Mutating a minibinder against a DUF2059 domain-containing protein

The target is a DUF2059 domain-containing protein.

Target sequence: MKKLIALLALTTCITNGFADAESHKAAAEELISMVAPKEMFMESFNSVFAAQVDQFRQMGLDQEKIDKIIVASKEFGSAVANDPELTARMITIYQGAFSETELKELIAFYKTPIGKKTLEELPRLMQEGAMVGQQVAMKHQAVFQAKIQAIMTEGMTTP

Starting binder: SEEAKKQAKIGVLAAKAQLLPMYILELYADIGLATIPSIIEQFLNGGIDPEKIQEAVEEAIEAKEKEYEAKSSVLDAMEKALD

Predicted starting complex, target first:
Amino acid sequence: MKKLIALLALTTCITNGFADAESHKAAAEELISMVAPKEMFMESFNSVFAAQVDQFRQMGLDQEKIDKIIVASKEFGSAVANDPELTARMITIYQGAFSETELKELIAFYKTPIGKKTLEELPRLMQEGAMVGQQVAMKHQAVFQAKIQAIMTEGMTTP
Amino acid sequence: SEEAKKQAKIGVLAAKAQLLPMYILELYADIGLATIPSIIEQFLNGGIDPEKIQEAVEEAIEAKEKEYEAKSSVLDAMEKALD
């Protein structure tokens, strides 16, 4: 009687601990599927290499080589996106960064209309923001360079 | 208010959750852009040196890691300020 009760209690503790770890992992998996779907990696990766085709031509490559590089680039992107180590390590990172409660709150947020819009718009906003930031920063680069040069020569003035 | 503080914290956590996949996407692109043009340029200039190609790739990785760490540190500081 006492041995059976102790065994059941031990089994319950192990099962509860295992279930808690599984529910945390499941929440991380769900969040990752929303913020980092494999299709997003494949589409973004293909777009970056496609944008470089004109540069490859300017470097002197013929179209046959360019086409083979595009295929190799797609194979590289696919190999990384489908590597189970990527998925497993992302899950570990998210479990370490977020509690199960926080993961569930994020999932609930991303299911709202504003949350869904955030997921849909973020890749475009990041791309457009980077372009704008680069263009605006280049307008000010000469003044910034001149100020740094003046600081480096500070104290070298003659009477 | 406590509700405004909770909403702001959810926003910071959401930014952290989206930063990592964007960093990974940018890193893959930078590895490719370091690899392919470096090989092409070396081939056109008389020979491929695999160690120099790997150095260009490692430099791209390091630059992107520093960028990610800077953004992550800002978000960590914002989260801490909301505690």
């Amino acid at each position: 009687m006492k041995k059976l009760i102790a065994l059941l209690a031990l089994t319950t503790c192990i099962t509860n601990g295992f279930a808690d770890a599984e529910s945390h992992k499941a929440a991380a998996e769900e969040l990752i599927s929303m913020v980092a779907p494999k299709e997003m990696f494949m589409e973004s990766f293909n777009s970056v290499f496609a944008a470089q085709v004109d540069q490859f031509r300017q470097m002197g490559l013929d179209q046959e080589k360019i086409d083979k590089i595009i295929v190799a680039s797609k194979e590289f992107g696919s190999a990384v996106a489908n590597d189970p180590e990527l998925t497993a390590r992302m899950i570990t990172i998210y479990q370490g960064a977020f509690s199960e409660t926080e993961l569930k709150e994020l999932i609930a947020f991303y299911k709202t209309p504003i949350g869904k819009k955030t997921l849909e718009e973020l890749p475009r906003l990041m791309q457009e923001g980077a372009m704008v930031g680069q263009q605006v920063a280049m307008k000010h680069q000469a003044v910034f360079q001149a100020k740094i040069q003046a600081i480096m020569t500070e104290g070298m003035t003659t009477p | 208010s406590e509700e405004a503080k909770k909403q702001a914290k959810i926003g910071v956590l959401a930014a952290k959750a989206q930063l990592l996949p964007m960093y990974i996407l940018e890193l893959y692109a930078d590895i490719g852009l370091a690899t392919i043009p470096s090989i092409i340029e070396q081939f056109l200039n008389g020979g491929i040196d695999p160690e120099k190609i790997q150095e260009a790739v490692e430099e791209a990785i390091e630059a992107k890691e520093k960028e990610y760490e800077a953004k992550s540190s800002v978000l960590d500081a914002m989260e801490k300020a909301l505690d």

All the structures here are computed, so read every effect on binding as a prediction rather than a measurement.

If the binder's Lys71 were mutated to Trp, predicted binding would be about the same as for the starting design. This position lies on the second helix, and neither side chain keeps a steady contact with the target. Binder Tyr28 picks up a contact with target Phe41, but the new ring itself seems to find nothing to bury against. The starting design remains the best design so far.

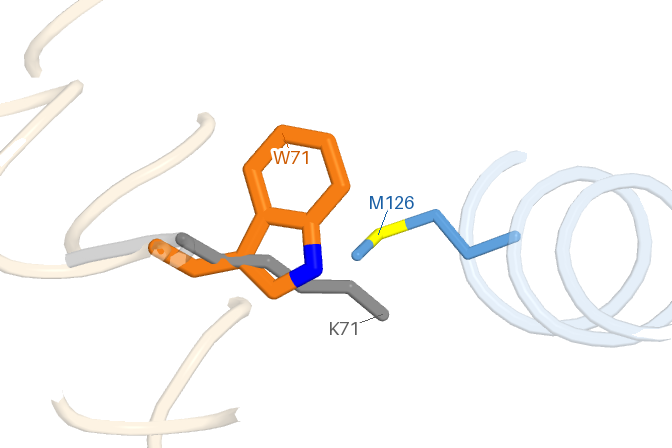
Lys71 to Trp is shown with target Met126, with the old side chain in gray, the new one in orange and the target in blue. Dashes in these pictures mark polar contacts in a single prediction; some don't hold up in repeat predictions, and the text doesn't count them.

Bearing Gln18 to Tyr on its first helix, the binder is predicted to bind less strongly. Gln18 hydrogen bonds to target Tyr110 and rests against Val35 and Leu122. The tyrosine keeps Leu122 but otherwise lies against target Pro123 and Met126, and binder Pro21 also loses touch with Val35. The new hydrophobic contacts apparently cannot repay the lost hydrogen bond and packing, so Gln18 stays.

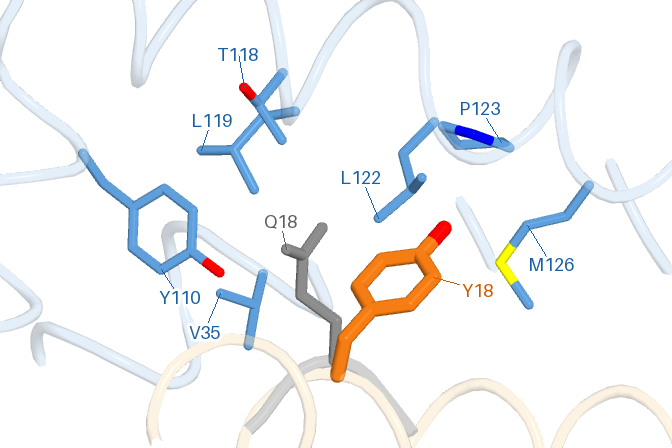
Gln18 to Tyr is shown with target residues including Val35, Tyr110, Leu122, Pro123 and Met126.

Were the binder to take on Ala14 to Val, the expected result would be weaker binding. Ala14, a turn earlier on the same helix, makes a backbone hydrogen bond to target Tyr110. Valine reaches target Leu106 and Phe109 but gives up that bond, while binder Ile10 loses target Phe109 and binder Gln18 loses target Val35. The branched side chain probably props the helix away from a surface it needs to approach closely. Alanine is retained.

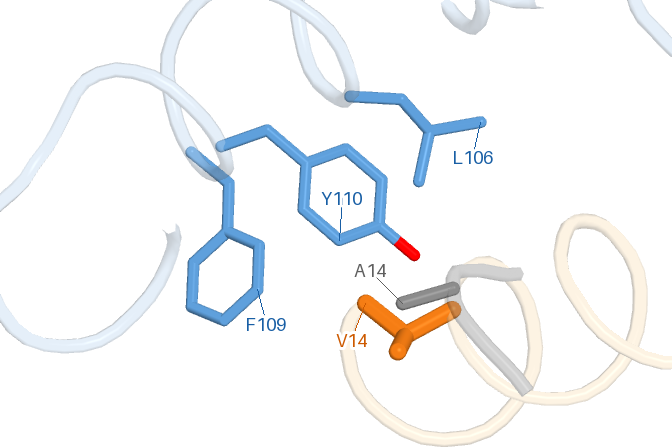
Ala14 to Val is shown with target Leu106, Phe109 and Tyr110.

If Leu44 is mutated to Arg, the binder is expected to hold the target less strongly. Leu44, at the far end of the first helix, leans on target Met59, which arginine only grazes. Binder Leu25 also loses its contact with target Met40. A charged group is likely a poor substitute for leucine beside a greasy methionine, and the mutation is dropped.

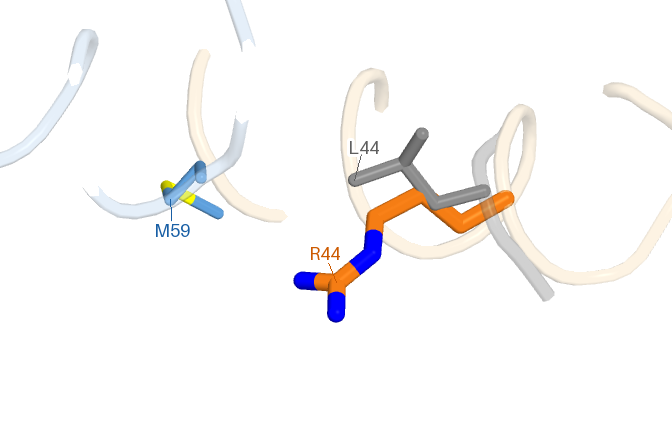
Leu44 to Arg is shown with target Met59.

The modelling suggests that Leu44 to Ile has little effect on recognition of the target. Isoleucine preserves the contact with target Met59, and binder Tyr28 gains one with target Phe41. Taken with the arginine design, this implies that hydrophobic character matters more here than exact shape. With nothing gained, Leu44 stays.

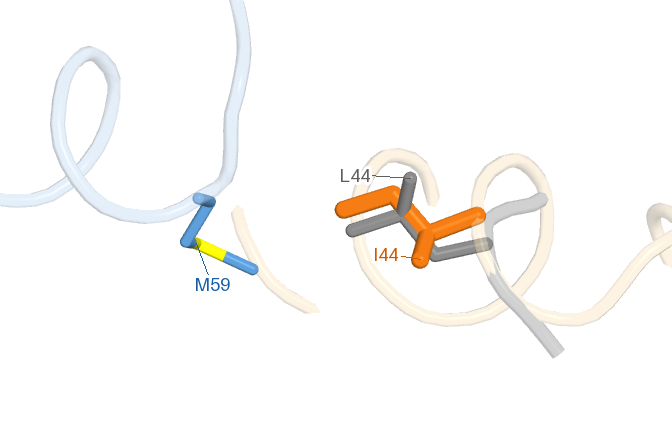
Leu44 to Ile is shown with target Met59.

Adding Ile40 to Trp should leave predicted binding no different. One turn back along the helix, Ile40 sits against target Phe56, Met59 and Leu61. Tryptophan gives up Phe56, adds target Gly60 and hydrogen bonds to the backbone of Met59. That looks like an even trade, and the best design so far is unchanged.

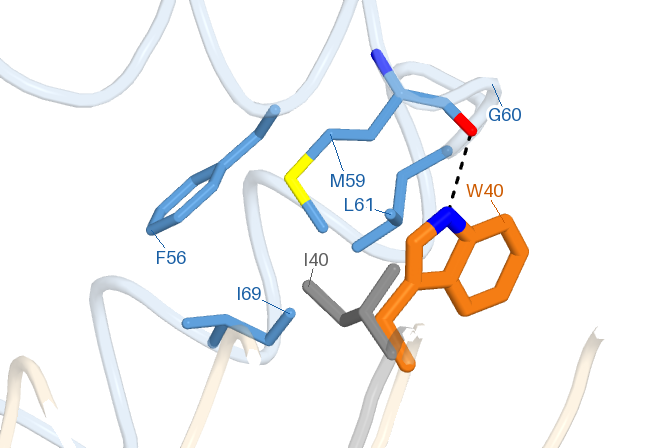
Ile40 to Trp is shown with target Phe56, Met59, Gly60, Leu61 and Ile69.

If Leu13 were mutated to Lys, computed binding would be essentially untouched. Early in the first helix, Leu13 contacts target Phe98, Glu102 and Leu106. Lysine keeps all of these, presumably through its long hydrocarbon stem, and adds a salt bridge to Glu102. The cost of taking water away from the charges may cancel their attraction. Leucine is kept.

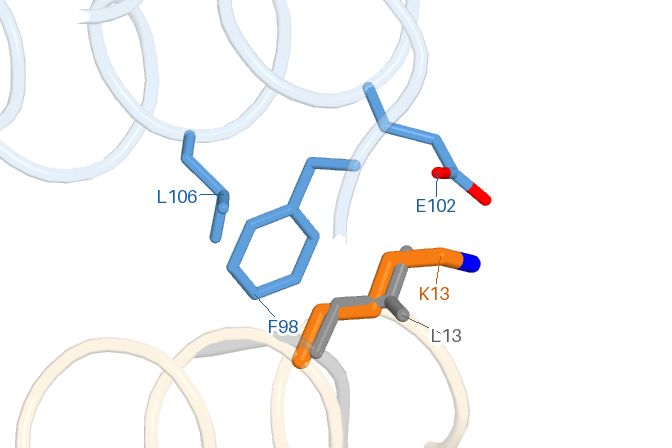
Leu13 to Lys is shown with target Phe98, Glu102 and Leu106.

With Tyr28 to Phe, the binder is predicted to bind about as strongly as before. Tyr28, midway along the first helix, touches target Phe45 and Val80, and phenylalanine adds Phe41 and Phe76. Nearby, binder Leu25 and Ala29 gain target Phe45 and binder Leu33 gains target Phe49, while Leu25 loses target Met40. The hydroxyl seems dispensable, but the extra contacts bring no clear benefit, so the mutation is not carried forward.

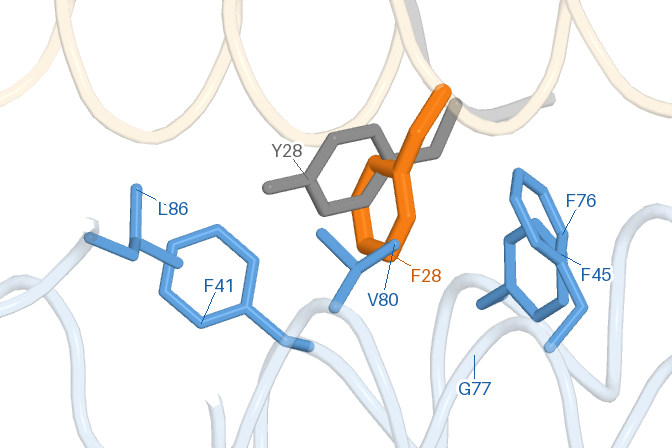
Tyr28 to Phe is shown with target residues including Phe41, Phe45, Phe76 and Val80.

Were the binder to take on both Ala17 to Glu and Tyr28 to Ala, the predicted result would be a large loss of binding. In the starting design, Ala17 sits against target Phe98 and makes a backbone hydrogen bond to Tyr94, while Tyr28 meets target Phe45 and Val80. The double mutant cannot be placed reliably on the target, so there are no new contacts to read. A buried charge or a missing ring could each be responsible, and this design alone cannot separate them. The pair is rejected.

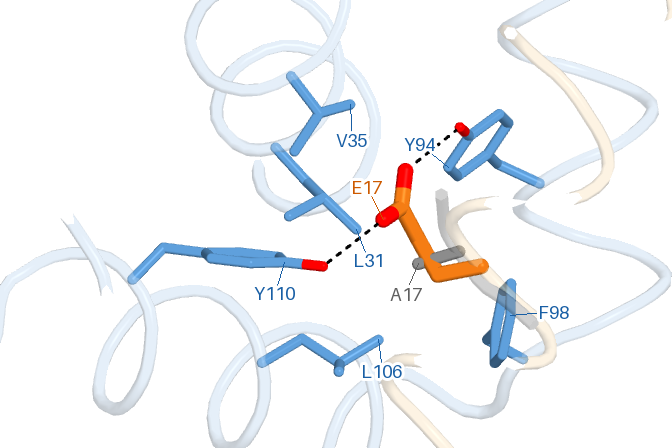
Ala17 to Glu is shown with target Leu31, Val35, Tyr94, Phe98, Leu106 and Tyr110.

If the binder carries Tyr28 to Ala alone, it is predicted to bind far more strongly, and this becomes the best design so far. Alanine keeps target Phe45 and lets go of Val80. Binder Leu25 and Ala29 now reach Phe45 too, and binder Leu33 reaches target Phe49, while binder Ile24, Leu25 and Ala29 lose target Phe41, Met40 and Val48 respectively.

Removing the ring may let the helix settle more comfortably against the target's aromatic patch. However, the Phe28 design gains the same neighbouring contacts without improving, so the contacts alone do not explain the result. This design also points to Glu17 as the trouble in the previous pair, probably because it puts a carboxylate in largely hydrophobic surroundings.

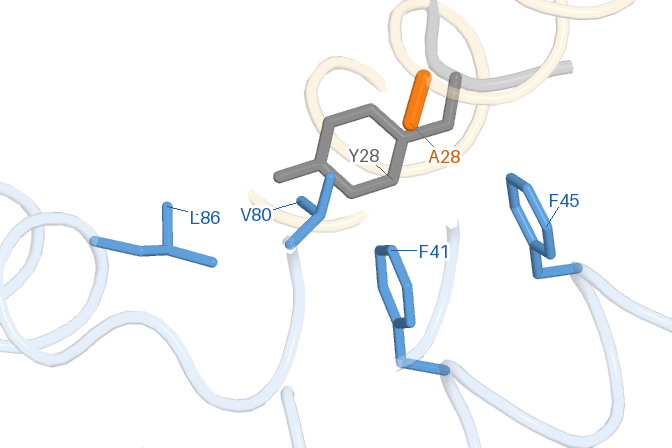
Tyr28 to Ala is shown with target Phe41, Phe45, Val80 and Leu86.

On top of Ala28, the modelling suggests that Lys9 to Met hardly affects recognition. Lys9, near the start of the first helix, only brushes target Glu102, and methionine finds no lasting partner. Binder Glu41 also loses a contact with target Met59, at no evident cost. Position 9 looks peripheral, and lysine stays.

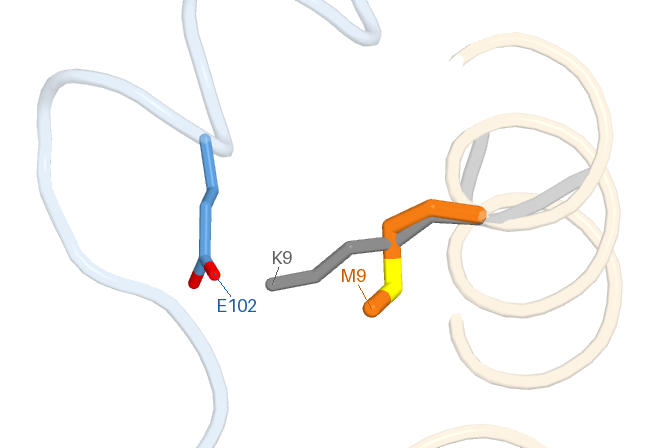
Lys9 to Met is shown with target Glu102.

Adding Ile24 to Glu is expected to make binding weaker. In the best design so far, Ile24 nestles against target Leu86 and Met90 from the middle of the first helix. Glutamate loses Met90 and only skims target Phe41 and Leu86. These nonpolar side chains offer a charge no partner, which likely explains the loss. Ile24 is kept.

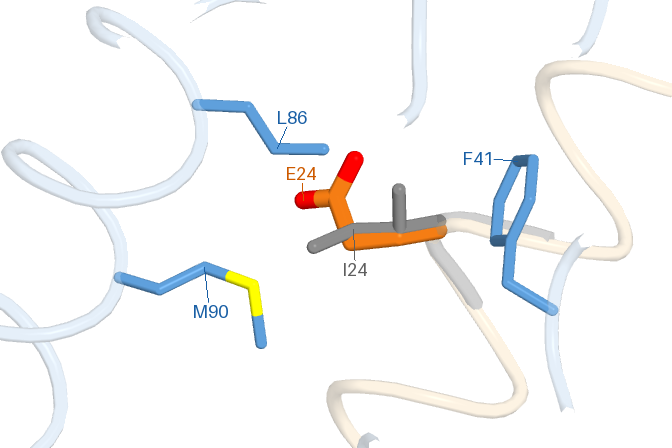
Ile24 to Glu is shown with target Phe41, Leu86 and Met90.

If Ala29 to Gln and Pro37 to Tyr were made together, predicted binding would improve. Both sit on the first helix. Where Ala29 touches only target Phe45, glutamine adds Val48 and a hydrogen bond to the backbone of Ser44. Where Pro37 touches only target Met59, tyrosine also spreads over Gln52, Gln55 and Phe56 and hydrogen bonds to Gln52. Binder Ile40 and Leu44 regain target Phe56 and Met59, respectively.

Both new side chains combine packing with a polar contact, and replacing a proline may also regularize the helix, but neither mutation is tested alone, so the credit belongs to the pair. They join Ala28 in the best design so far.

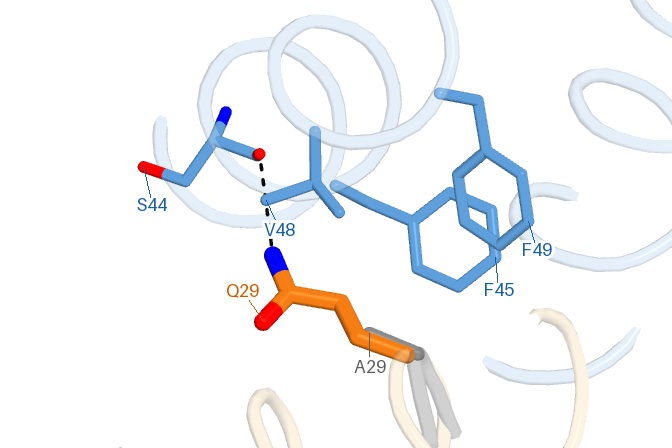
Ala29 to Gln is shown with target Ser44, Phe45, Val48 and Phe49.

Bearing Ile36 to Phe and Leu44 to Ile, that binder is predicted to bind far less strongly. Ile36, late in the first helix, fits against target Phe49, Phe56 and Ile69, and phenylalanine swaps Phe49 for Leu61. Ile44 fails to hold target Met59, and binder Tyr37 and Ile40 both come away from target Phe56. Crowding by the larger ring is a plausible cause, since Leu44 to Ile is neutral in the starting design. The background has changed since then, though, so either mutation may contribute. Neither is kept.

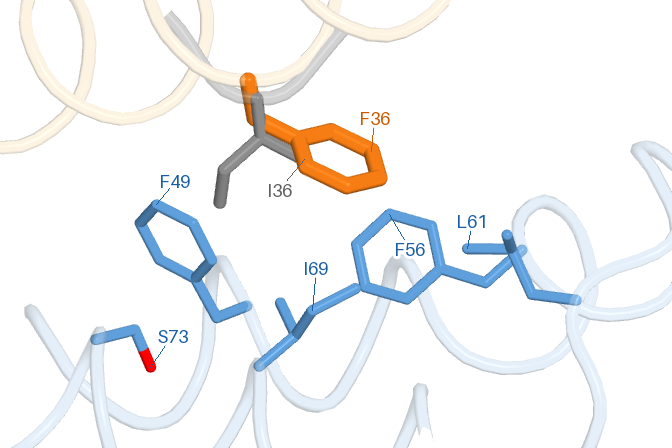
Ile36 to Phe is shown with target Phe49, Phe56, Leu61, Ile69 and Ser73.

Were the binder to take on Ala17 to Val and Glu79 to Ser, the modelled result would be weaker binding. Valine keeps alanine's backbone hydrogen bond to target Tyr94 and its contact with Phe98, and adds Leu31, Val35 and Leu106. On the second helix, serine removes a negative charge close to target Glu102 and makes no steady contact. Both changes sound helpful, yet binder Leu13, Met22 and Tyr37 lose packing against target Glu102, Pro123 and Gln52 respectively. Extra bulk at position 17 may shift the helix, which would also fit the glutamate result, although a cost from Ser79 cannot be excluded. The pair is dropped.

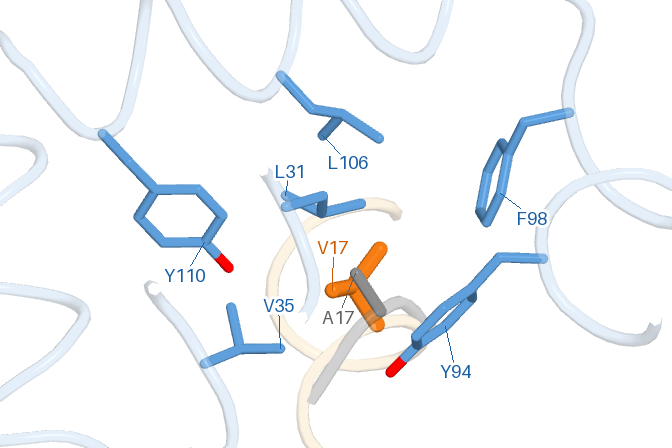
Ala17 to Val is shown with target Leu31, Val35, Tyr94, Phe98, Leu106 and Tyr110.

The best design overall carries Tyr28 to Ala, Ala29 to Gln and Pro37 to Tyr. It is predicted to bind far better than the starting design, and its interface is modelled with confidence.

Final binder: SEEAKKQAKIGVLAAKAQLLPMYILELAQDIGLATIYSIIEQFLNGGIDPEKIQEAVEEAIEAKEKEYEAKSSVLDAMEKALD

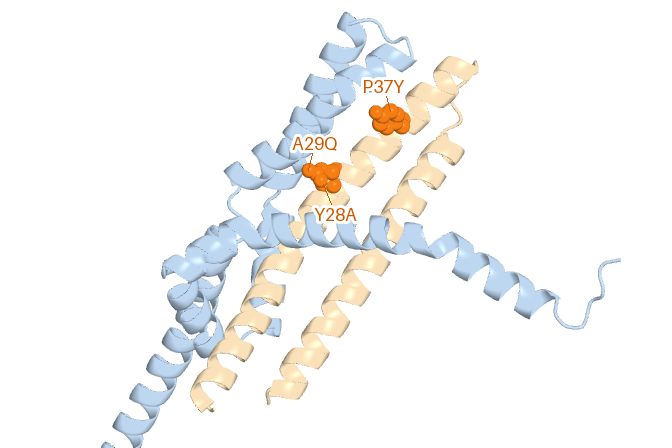
The whole final complex is shown with the target in pale blue, the binder in pale orange and the side chains that differ from the start as orange spheres.

Against this target, the predictions favor a long helix lying close along a mostly hydrophobic surface. They favor alanine at binder positions 14 and 17, where backbone hydrogen bonds reach target Tyr110 and Tyr94, and at position 28, facing target Phe45. Aliphatic side chains suit binder position 24 against target Leu86 and Met90, position 36 against Phe49, Phe56 and Ile69, and position 44 against Met59. Side chains that both pack and hydrogen bond are favored at binder Gln18, facing target Tyr110, and at the Gln29 and Tyr37 pair, facing target Ser44 and Gln52. Binder positions 9, 13, 40 and 71 tolerate the mutations tried.

The predictions argue against charge at binder positions 24 and 44, a ring at 18 or 28, and more bulk at 14 and probably at 17 and 36. An added contact does not reliably improve predicted binding, so check what the rest of the helix gives up to make room for it.